The target was the probable septum site-determining protein MinC from Bacillota: MSKQTVEFKGNRDGVTIYCLDHAEFSDILSDLAKRLKKRAAFFGEAPVRIDVGQREITEAEKQALCDVIKQNSRLHLTAIQSAAERPPAVAAARRQGETDDLRLDGFKEGRAIVIKRTLRSGQYVRFPGHVIVLGDVNPGAEIVADGDIFVFGTLRGIAHAGVNGDRGASVVALRLAPTQLRIADIISRAPDDSELPEQPEYAYVSDLGIMIAAVTTKLGS

The starting design was a 94-residue minibinder: QEVDLEKAEDLYEKFSDLQKRLFLKIVNAIASGDLLALYEAMAEAVKKLDGEEMPLSEEEVALVLKGAMIANPNNPEKYVNSPIFAVIVVIFAN

Co-folded model of the target and the binder:
């Protein structure tokens, strides 16, 4: 019902609140308070910048914006800026350090199957999407997925993610101890005498082949 | 490319109270970097949302999740595990 006066946008660097040029400042303050209060459960402690558009605002108005953010959210106001101070066009600004970030920000579309049991020797699962197992994958069992494989248990069988050539696919397990891993066209086998991992791990493709990394917990620091 | 956080929140509001609670538990585990809490929250959501009518498509859930992670950042490095993102989307999509 209220005329829109602000827009909330975000990227990995934080939240930007754009004050629309047509809006009166008092309406911006009231609308901002209302929208922040309505959305309090969704917003956490992200850094936020406010872009005031073409306006020149006073120090009192800057303080009012700070107060509205502080009183109605957990957001951390880091800057108040004008449209002239916006980052350059996306194409030019994105070249620095961008390639890995874009792949990591990418959501892989697709369907998934959730298997709510342990896969036992002789069982084979093939799905044209992601495969999620709530249980173990025993030796002699095999999972083949067009997308990613996620095991909420110990993976001891064979897992083949990205079967159609998607080297961006991953295999994740609470204990990653497979007989064989494949991601796209890359194969990795566990050495004989391997110990069962003590922590969650994931497998991914690098220039060096399949690499294994631990998934770490903040509380174990 | 910037995410429309109000669109993300408007979509989030279509979740039931149960769906919201389970979703935010997962987002908070990501933000805290507590992988064990994350796995526990995901397993709970899979169990409790089994058979539930889910109001959003996978694309809509992906937008909600991106928006929530932006609004609740603390450990972006944990997000680099793309299978976790995809599993969360599937758990909450119709």
């Amino acid at each position: 019902m209220s005329k829109q006066t602000v827009e909330f946008k975000g990227n990995r660097d934080g939240v930007t609140i754009y004050c629309l040029d047509h809006a009166e400042f008092s309406d911006i303050l009231s609308d901002l308070a209302k929208r922040l209060k309505k959305r309090a459960a969704f917003f956490g402690e992200a850094p936020v910048r406010i872009d005031v558009g073409q306006r020149e605002i006073t120090e009192a108005e800057k303080q009012a914006l700070c107060d509205v953010i502080k009183q109605n959210s957990r957001l951390h106001l880091t800057a108040i800026q004008s449209a002239a101070e916006r980052p350059p066009a996306v194409a030019a600004a994105r070249r620095q350090g961008e390639t890995d970030d874009l792949r990591l920000d990418g959501f892989k579309e697709g369907r998934a199957i959730v298997i709510k049991r342990t896969l036992r020797s002789g069982q084979y699962v093939r799905f044209p999407g992601h495969v999620i197992v709530l249980g173990d994958v025993n030796p002699g069992a095999e999972i083949v997925a067009d997308g990613d494989i996620f095991v909420f248990g110990t993976l001891r069988g064979i897992a083949h993610a990205g079967v159609n050539g998607d080297r961006g696919a991953s295999v994740v397990a609470l204990r990653l101890a497979p007989t064989q891993l494949r991601i796209a066209d890359i194969i990795s086998r566990a050495p004989d005498d391997s110990e069962l991992p003590e922590q969650p791990e994931y497998a991914y493709v690098s220039d060096l082949g399949i690499m294994i990394a631990a998934v770490t917990t903040k509380l174990g620091s | 490319q910037e995410v429309d956080l109000e669109k993300a929140e408007d979509l989030y509001e279509k979740f039931s109270d149960l769906q919201k609670r389970l979703f935010l538990k997962i987002v908070n585990a990501i933000a805290s970097g507590d992988l064990l809490a994350l796995y526990e929250a995901m397993a709970e959501a899979v169990k409790k949302l089994d058979g539930e009518e889910m109001p959003l498509s996978e694309e809509e859930v992906a937008l909600v999740l991106k928006g929530a992670m932006i609004a609740n950042p603390n450990n972006p490095e944990k997000y680099v595990n793309s299978p976790i993102f995809a599993v969360i989307v599937v758990i909450f999509a119709n």

The site had two parts. The binder's N-terminus and helices 1 and 4 met a target patch around Phe8, Phe42 and Phe43, bordered by Arg35 and Arg39. Helices 3 and 5 covered a hydrophobic target surface including Ile132, Leu134, Phe150 and Phe152.

All structures and outcomes here were computed, and none came from an assay. Each round made substitutions in the best binder so far, the incumbent. Substituted residues belong to the binder, and their contact partners to MinC.

## Round 1: positions 62 and 82

Ala62 went to Tyr and Ser82 to Glu. Ala62 had no steady partner, and Ser82 grazed Lys108. The change seemed to do nothing for predicted binding and was dropped. Tyr62 reached Phe107 while Glu82 found no lasting contact, so the added aromatic packing brought no net benefit.

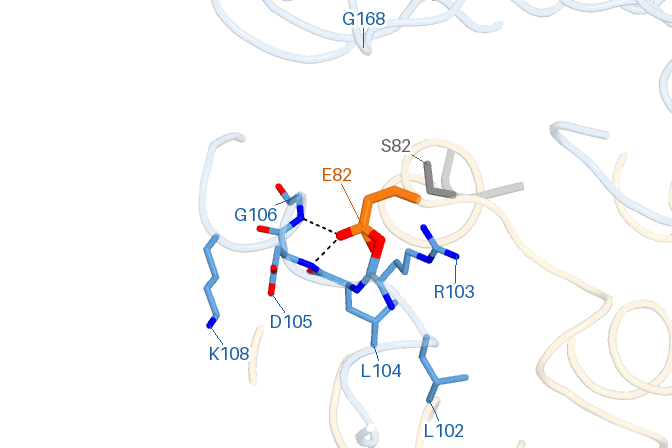
Ser82 to Glu near target Asp105 and Lys108, with the old side chain gray, the new one orange and target residues blue. These views use one predicted model apiece and draw its polar contacts as dashes; a bond that most other predictions lack is treated as absent in the text.

## Round 2: positions 32, 34 and 70

Ser32 went to Gly, Asp34 to Pro and Ile70 to Lys. Only Ile70 had been well engaged, against Gly10, Asn11 and Gly14. Predicted engagement fell relative to the incumbent. No reliable pose emerged. A charge in Ile70's snug position may have been costly, though the other substitutions could also have contributed.

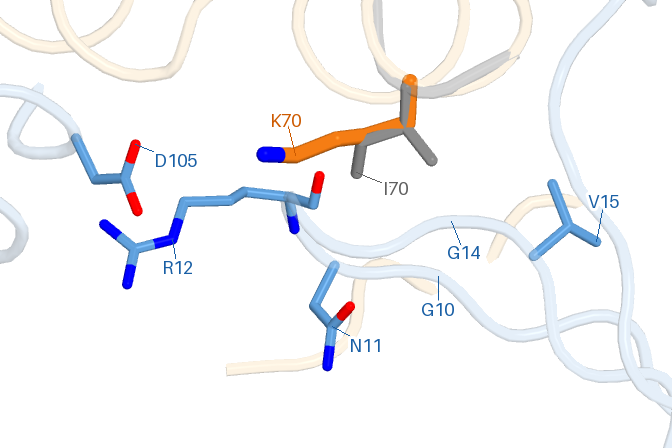
Ile70 to Lys, laid onto the incumbent's pose, near target Gly10, Asn11 and Gly14.

## Round 3: position 83

Pro83, resting against Asp148 from helix 5, went to Ser. Per the model, this probably enhanced recognition, and the variant became the incumbent. Ser83 hydrogen-bonded to Asp148 and touched His130 and Phe150. The pose shifted, bringing binder Ala43 onto Phe152, and binder Lys66 and Met69 onto Phe107. Either the hydroxyl or the reseating could explain the gain.

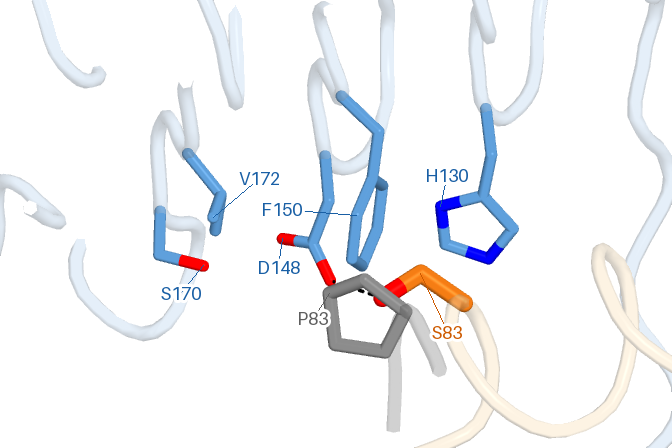
Pro83 to Ser near target His130, Asp148 and Phe150.

## Round 4: positions 4, 5 and 70

Asp4 went to Glu, Leu5 to Trp and Ile70 to Met. Asp4 had brushed Phe8 and Lys9, and Ile70 lay against the Gly10 turn. Leu5 had nestled among Phe8, Val15 and Phe43, its backbone bonded to Phe8. Placed in the incumbent, the trio shifted predicted binding very unfavorably. The binder could not be placed confidently, plausibly because tryptophan overfilled the leucine's niche.

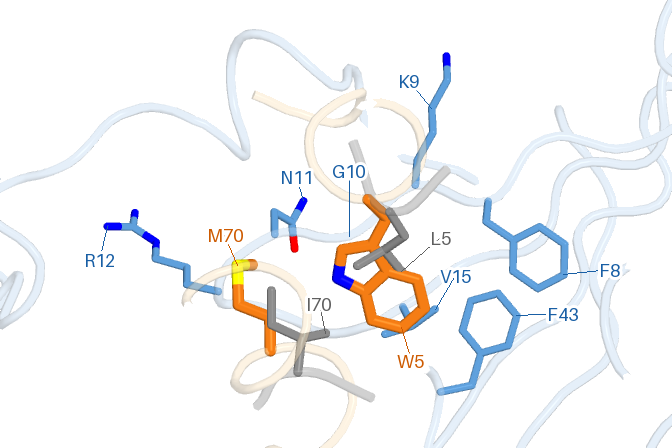
Leu5 to Trp and Ile70 to Met near target Phe8, Gly10, Val15 and Phe43.

## Round 5: position 91

Ile91, in helix 5 without a steady partner, went to Leu. The model suggested no effect on recognition, and the incumbent stayed. Leu91 was equally unengaged, which probably explains the tie, although binder Leu36 and Tyr39 picked up Pro200.

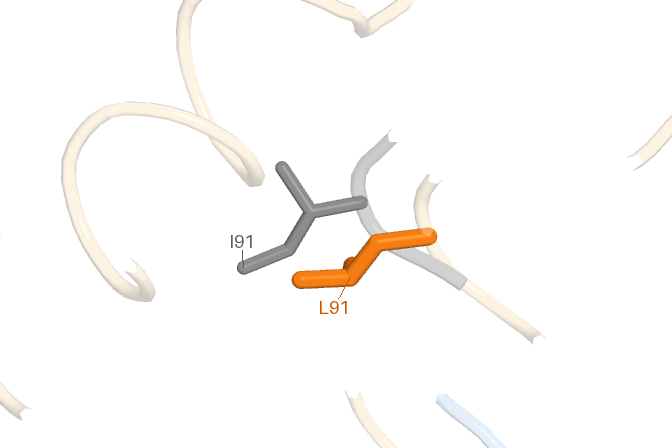
Ile91 to Leu, with no target residue close enough to draw.

## Round 6: positions 39, 71 and 87

Tyr39 went to Gln, Ala71 to Pro and Val87 to Leu. Tyr39 had touched Val172, and Val87 had touched Ile132 and Phe150. Ala71 had sat on Phe43, with backbone hydrogen bonds to Gly44 and Glu45. The change seemed to hurt predicted binding.

In a shifted pose, Gln39 and Leu87 still found hydrophobic partners, but Pro71 met only Arg12, and binder Ala8 and Tyr12 left Phe42. Proline lacks an amide hydrogen and constrains the chain, so it may have undone the backbone pairing.

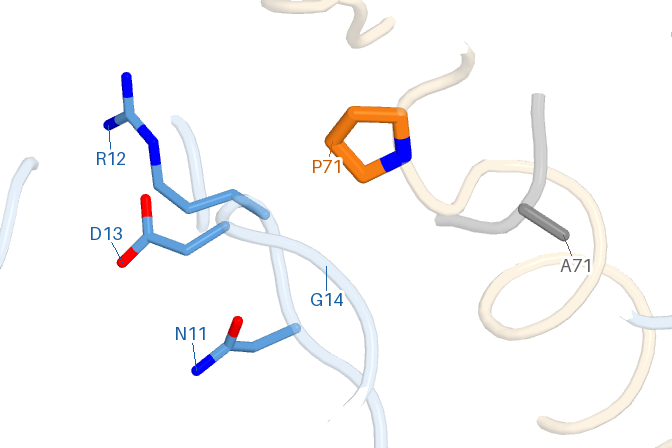
Ala71 to Pro near target Asn11 and Arg12, with the old binder laid onto the new pose.

## Round 7: positions 2 and 83

Glu2 went to Asp and Ser83 to Glu. The old residues had hydrogen-bonded to Tyr18 and Asp148, respectively. Computed engagement dropped far below the incumbent's. No trustworthy pose remained. Glu83 may have been repelled by Asp148, and the shorter Asp2 may have failed to reach Tyr18.

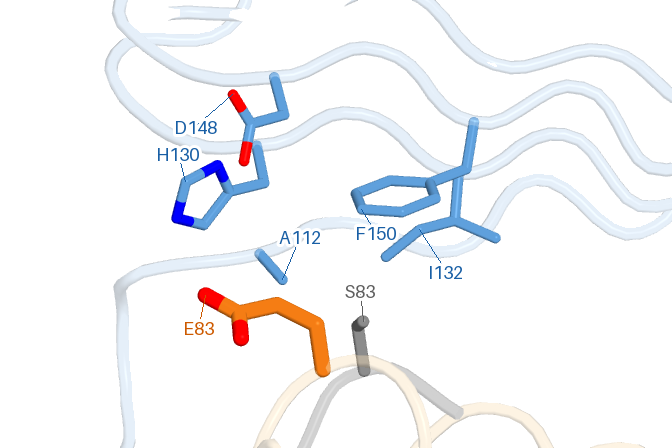
Ser83 to Glu near target His130, Asp148 and Phe150.

## Round 8: positions 6 and 81

Glu6 went to Tyr and Asn81 to Gln. Glu6, in helix 1, had formed salt bridges with Arg35 and Arg39, while Asn81 only skimmed the target. Per the model, the pair probably impaired recognition. Tyr6 hydrogen-bonded to Arg35, but the salt bridges were gone, suggesting that these arginines preferred an acidic partner.

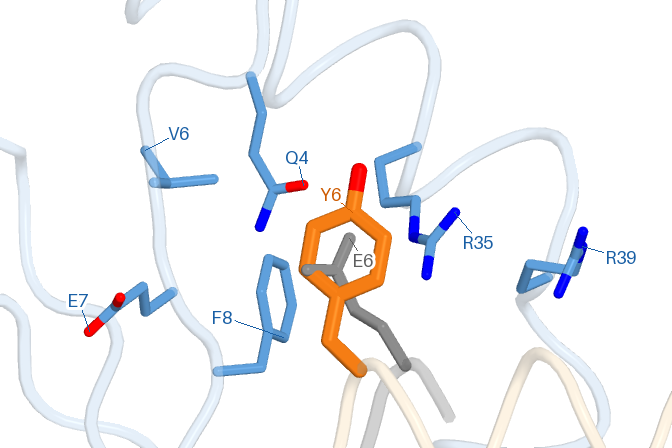
Glu6 to Tyr near target Gln4, Arg35 and Arg39.

## Round 9: positions 3, 36 and 79

Val3 went to Ile, Leu36 to Pro and Tyr79 to Phe. Val3 had paired backbones with Gly10, Leu36 had leaned on Val215, and Tyr79 had no steady partner. The substitutions left predicted binding where it was and were not kept. The pose moved and Pro36 made weaker contact, but Ile3 retained the backbone bond, which likely needed no particular side chain.

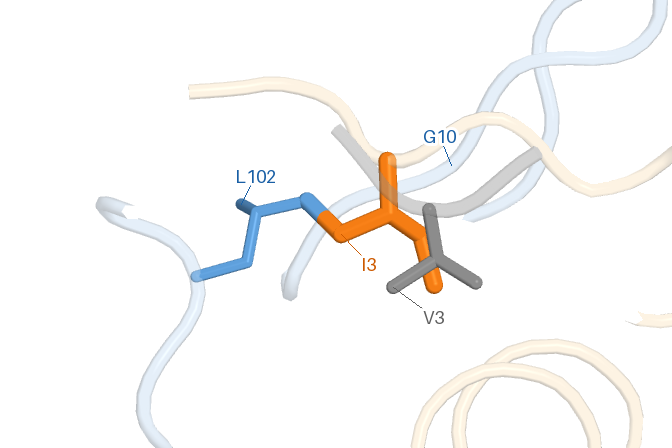
Val3 to Ile near target Gly10 and Leu102.

## Round 10: positions 5 and 64

Leu5 went to Pro and Val64 to Ala. Leu5 had filled the niche beside Phe8, whereas Val64 scarcely reached Phe42. The model suggested that the pair hindered recognition. The pose became uncertain, perhaps because proline could reproduce neither leucine's packing nor its backbone hydrogen bonding.

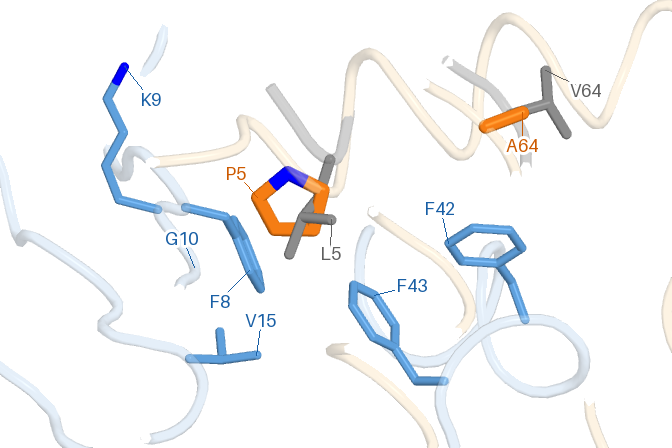
Leu5 to Pro and Val64 to Ala near target Phe8, Phe42 and Phe43.

## Round 11: positions 6 and 74

Glu6, the partner of Arg35 and Arg39, went to Asp, and the unengaged loop residue Asn74 went to Leu. The change seemed to help predicted binding, and both were carried forward. Asp6 kept the salt bridges and added a hydrogen bond to the Phe8 backbone, while binder Leu24 gained Ala41. Leu74 found no partner, so the shorter acid was the likelier cause, though it was not tested alone.

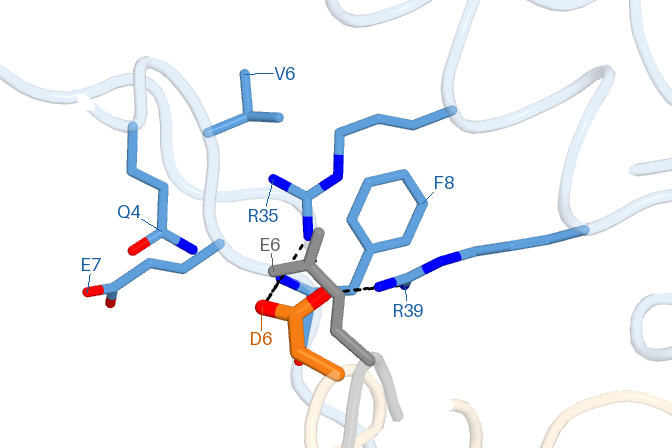
Glu6 to Asp near target Phe8, Arg35 and Arg39.

## Round 12: positions 4, 43 and 66

Asp4 went to Trp, Ala43 to Trp and Lys66 to Arg. Asp4 had grazed Phe8 and Lys9, Ala43 had touched Phe152, and Lys66 had lain on Phe107 while pairing with Glu109. Modelled engagement was reduced relative to the incumbent.

Trp4 met Glu7 and Lys9, Trp43 met Phe152 and Leu174, and Arg66 formed salt bridges with Asp105 and Glu109. Arg66 missed Phe107 and binder Glu2 lost its packing against Tyr18, but the contacts did not clearly explain the decline.

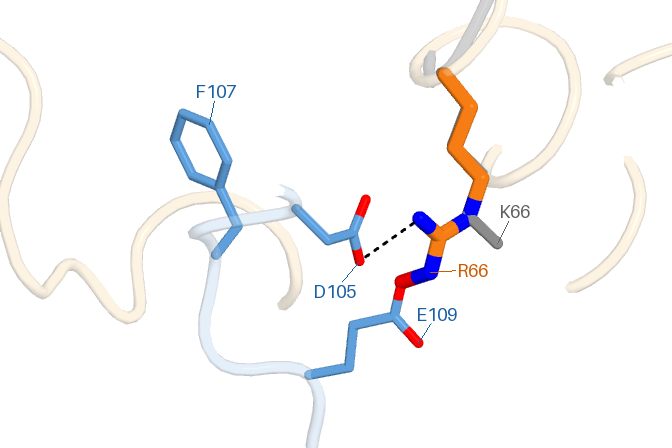
Lys66 to Arg near target Asp105, Phe107 and Glu109.

## Round 13: positions 9, 73 and 83

Glu9 went to Tyr, Pro73 to Gly and Ser83 back to Pro. Glu9 had touched Phe42 and formed a salt bridge with Arg39, Pro73 had rested on Glu45 and Ala46, and Ser83 had hydrogen-bonded to His130 and Asp148. Per the model, the trio probably enhanced recognition, and it was kept.

In a shifted pose, Tyr9 lay against Arg39 and Phe42 and hydrogen-bonded to the Lys38 backbone. Gly73 made only light contact, and Pro83 met Lys108 and His130. Since serine had beaten proline in round 3, the gain may have come from the other substitutions.

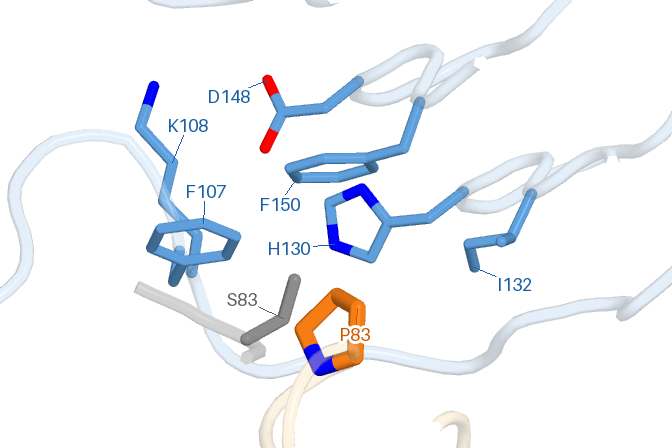
Ser83 to Pro near target Lys108, His130 and Asp148.

## Round 14: positions 43 and 91

Ala43, now against Leu174, went to Gly, and Ile91, just reaching Leu134, went to Leu. Placed in the incumbent, the pair shifted predicted binding favorably and was retained. Gly43 only brushed Phe152 and Leu174, while Leu91 settled onto Leu134. Leu91 alone had been neutral in round 5, so the benefit probably depended on Gly43 or the altered background.

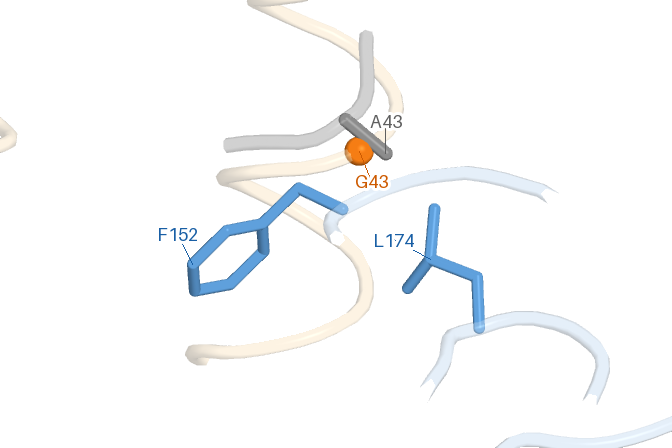
Ala43 to Gly near target Phe152 and Leu174.

## Round 15: position 87

Val87, packed against Ile132, went to Gly. The model suggested that this enhanced recognition, giving a new incumbent. Gly87 itself made little contact. However, binder Asn81 gained a backbone hydrogen bond with Gly110, and binder Pro83 moved from Phe107 and Ala112 onto His130 and Ile132. Removing the side chain may have let helix 5 seat better.

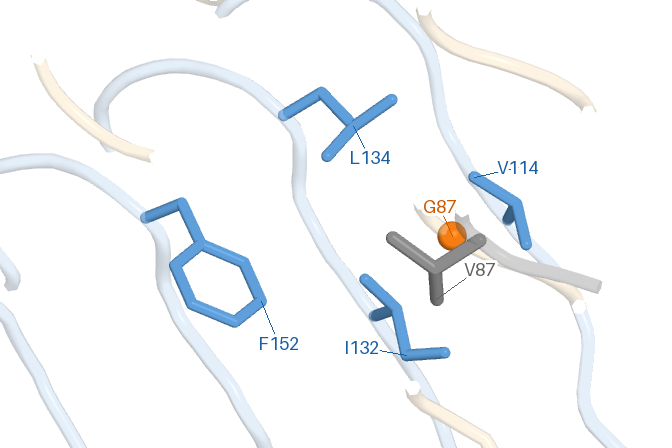
Val87 to Gly near target Val114, Ile132 and Leu134.

## Round 16: position 77

Glu77, a loop residue salt-bridged to Arg12, went to Arg. Predicted engagement was comparable to the incumbent's, and Glu77 stayed. Arg77 put a like charge near Arg12 without evident cost, perhaps because solvent screened the pair.

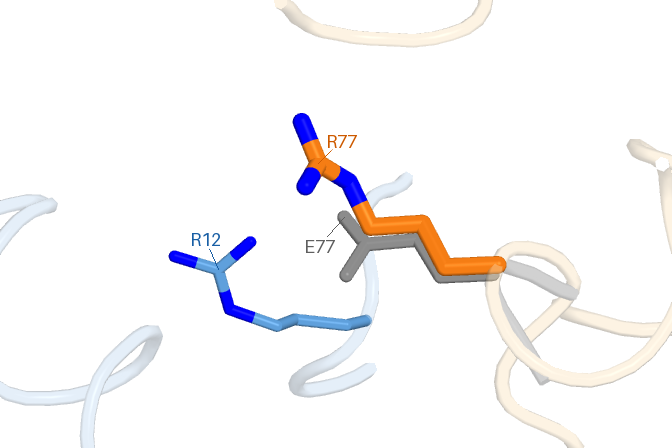
Glu77 to Arg near target Arg12.

## The resulting design

The best design came from round 15 and was predicted to bind far better than the start. It carried Glu6 to Asp, Glu9 to Tyr, Ala43 to Gly, Pro73 to Gly, Asn74 to Leu, Val87 to Gly and Ile91 to Leu.

Its sequence was: QEVDLDKAYDLYEKFSDLQKRLFLKIVNAIASGDLLALYEAMGEAVKKLDGEEMPLSEEEVALVLKGAMIANGLNPEKYVNSPIFAGIVVLFAN

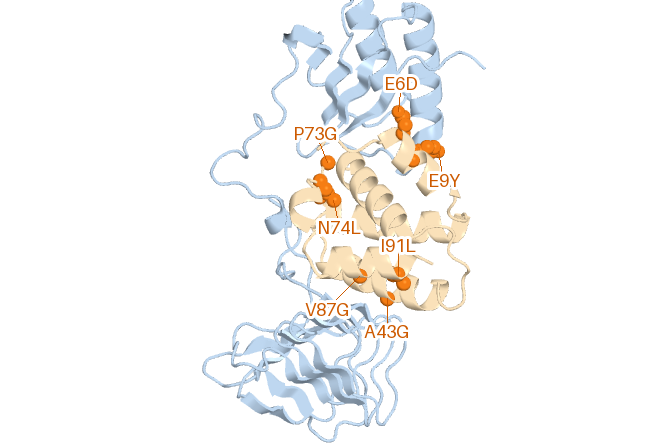
The final complex, with the target pale blue, the binder pale orange and side chains that differ from the start as orange spheres.

At the target's Phe8 patch, the predictions favored a binder with leucine at 5, an acid at 6 facing Arg35 and Arg39, isoleucine at 70, and backbone pairing through 3, 5 and 71. Tyrosine at 9 appeared to suit target Phe42. On the hydrophobic surface, they favored packing through binder Tyr39, Met42, Val46 and Leu91, with glycine at 87, probably glycine at 43, and serine or proline at 83.

They disfavored tryptophan or proline at 5, losing the charge at 6, tryptophan at 43, lysine or methionine at 70, proline at 71 and glutamate at 83, although each of these was tried only alongside other substitutions.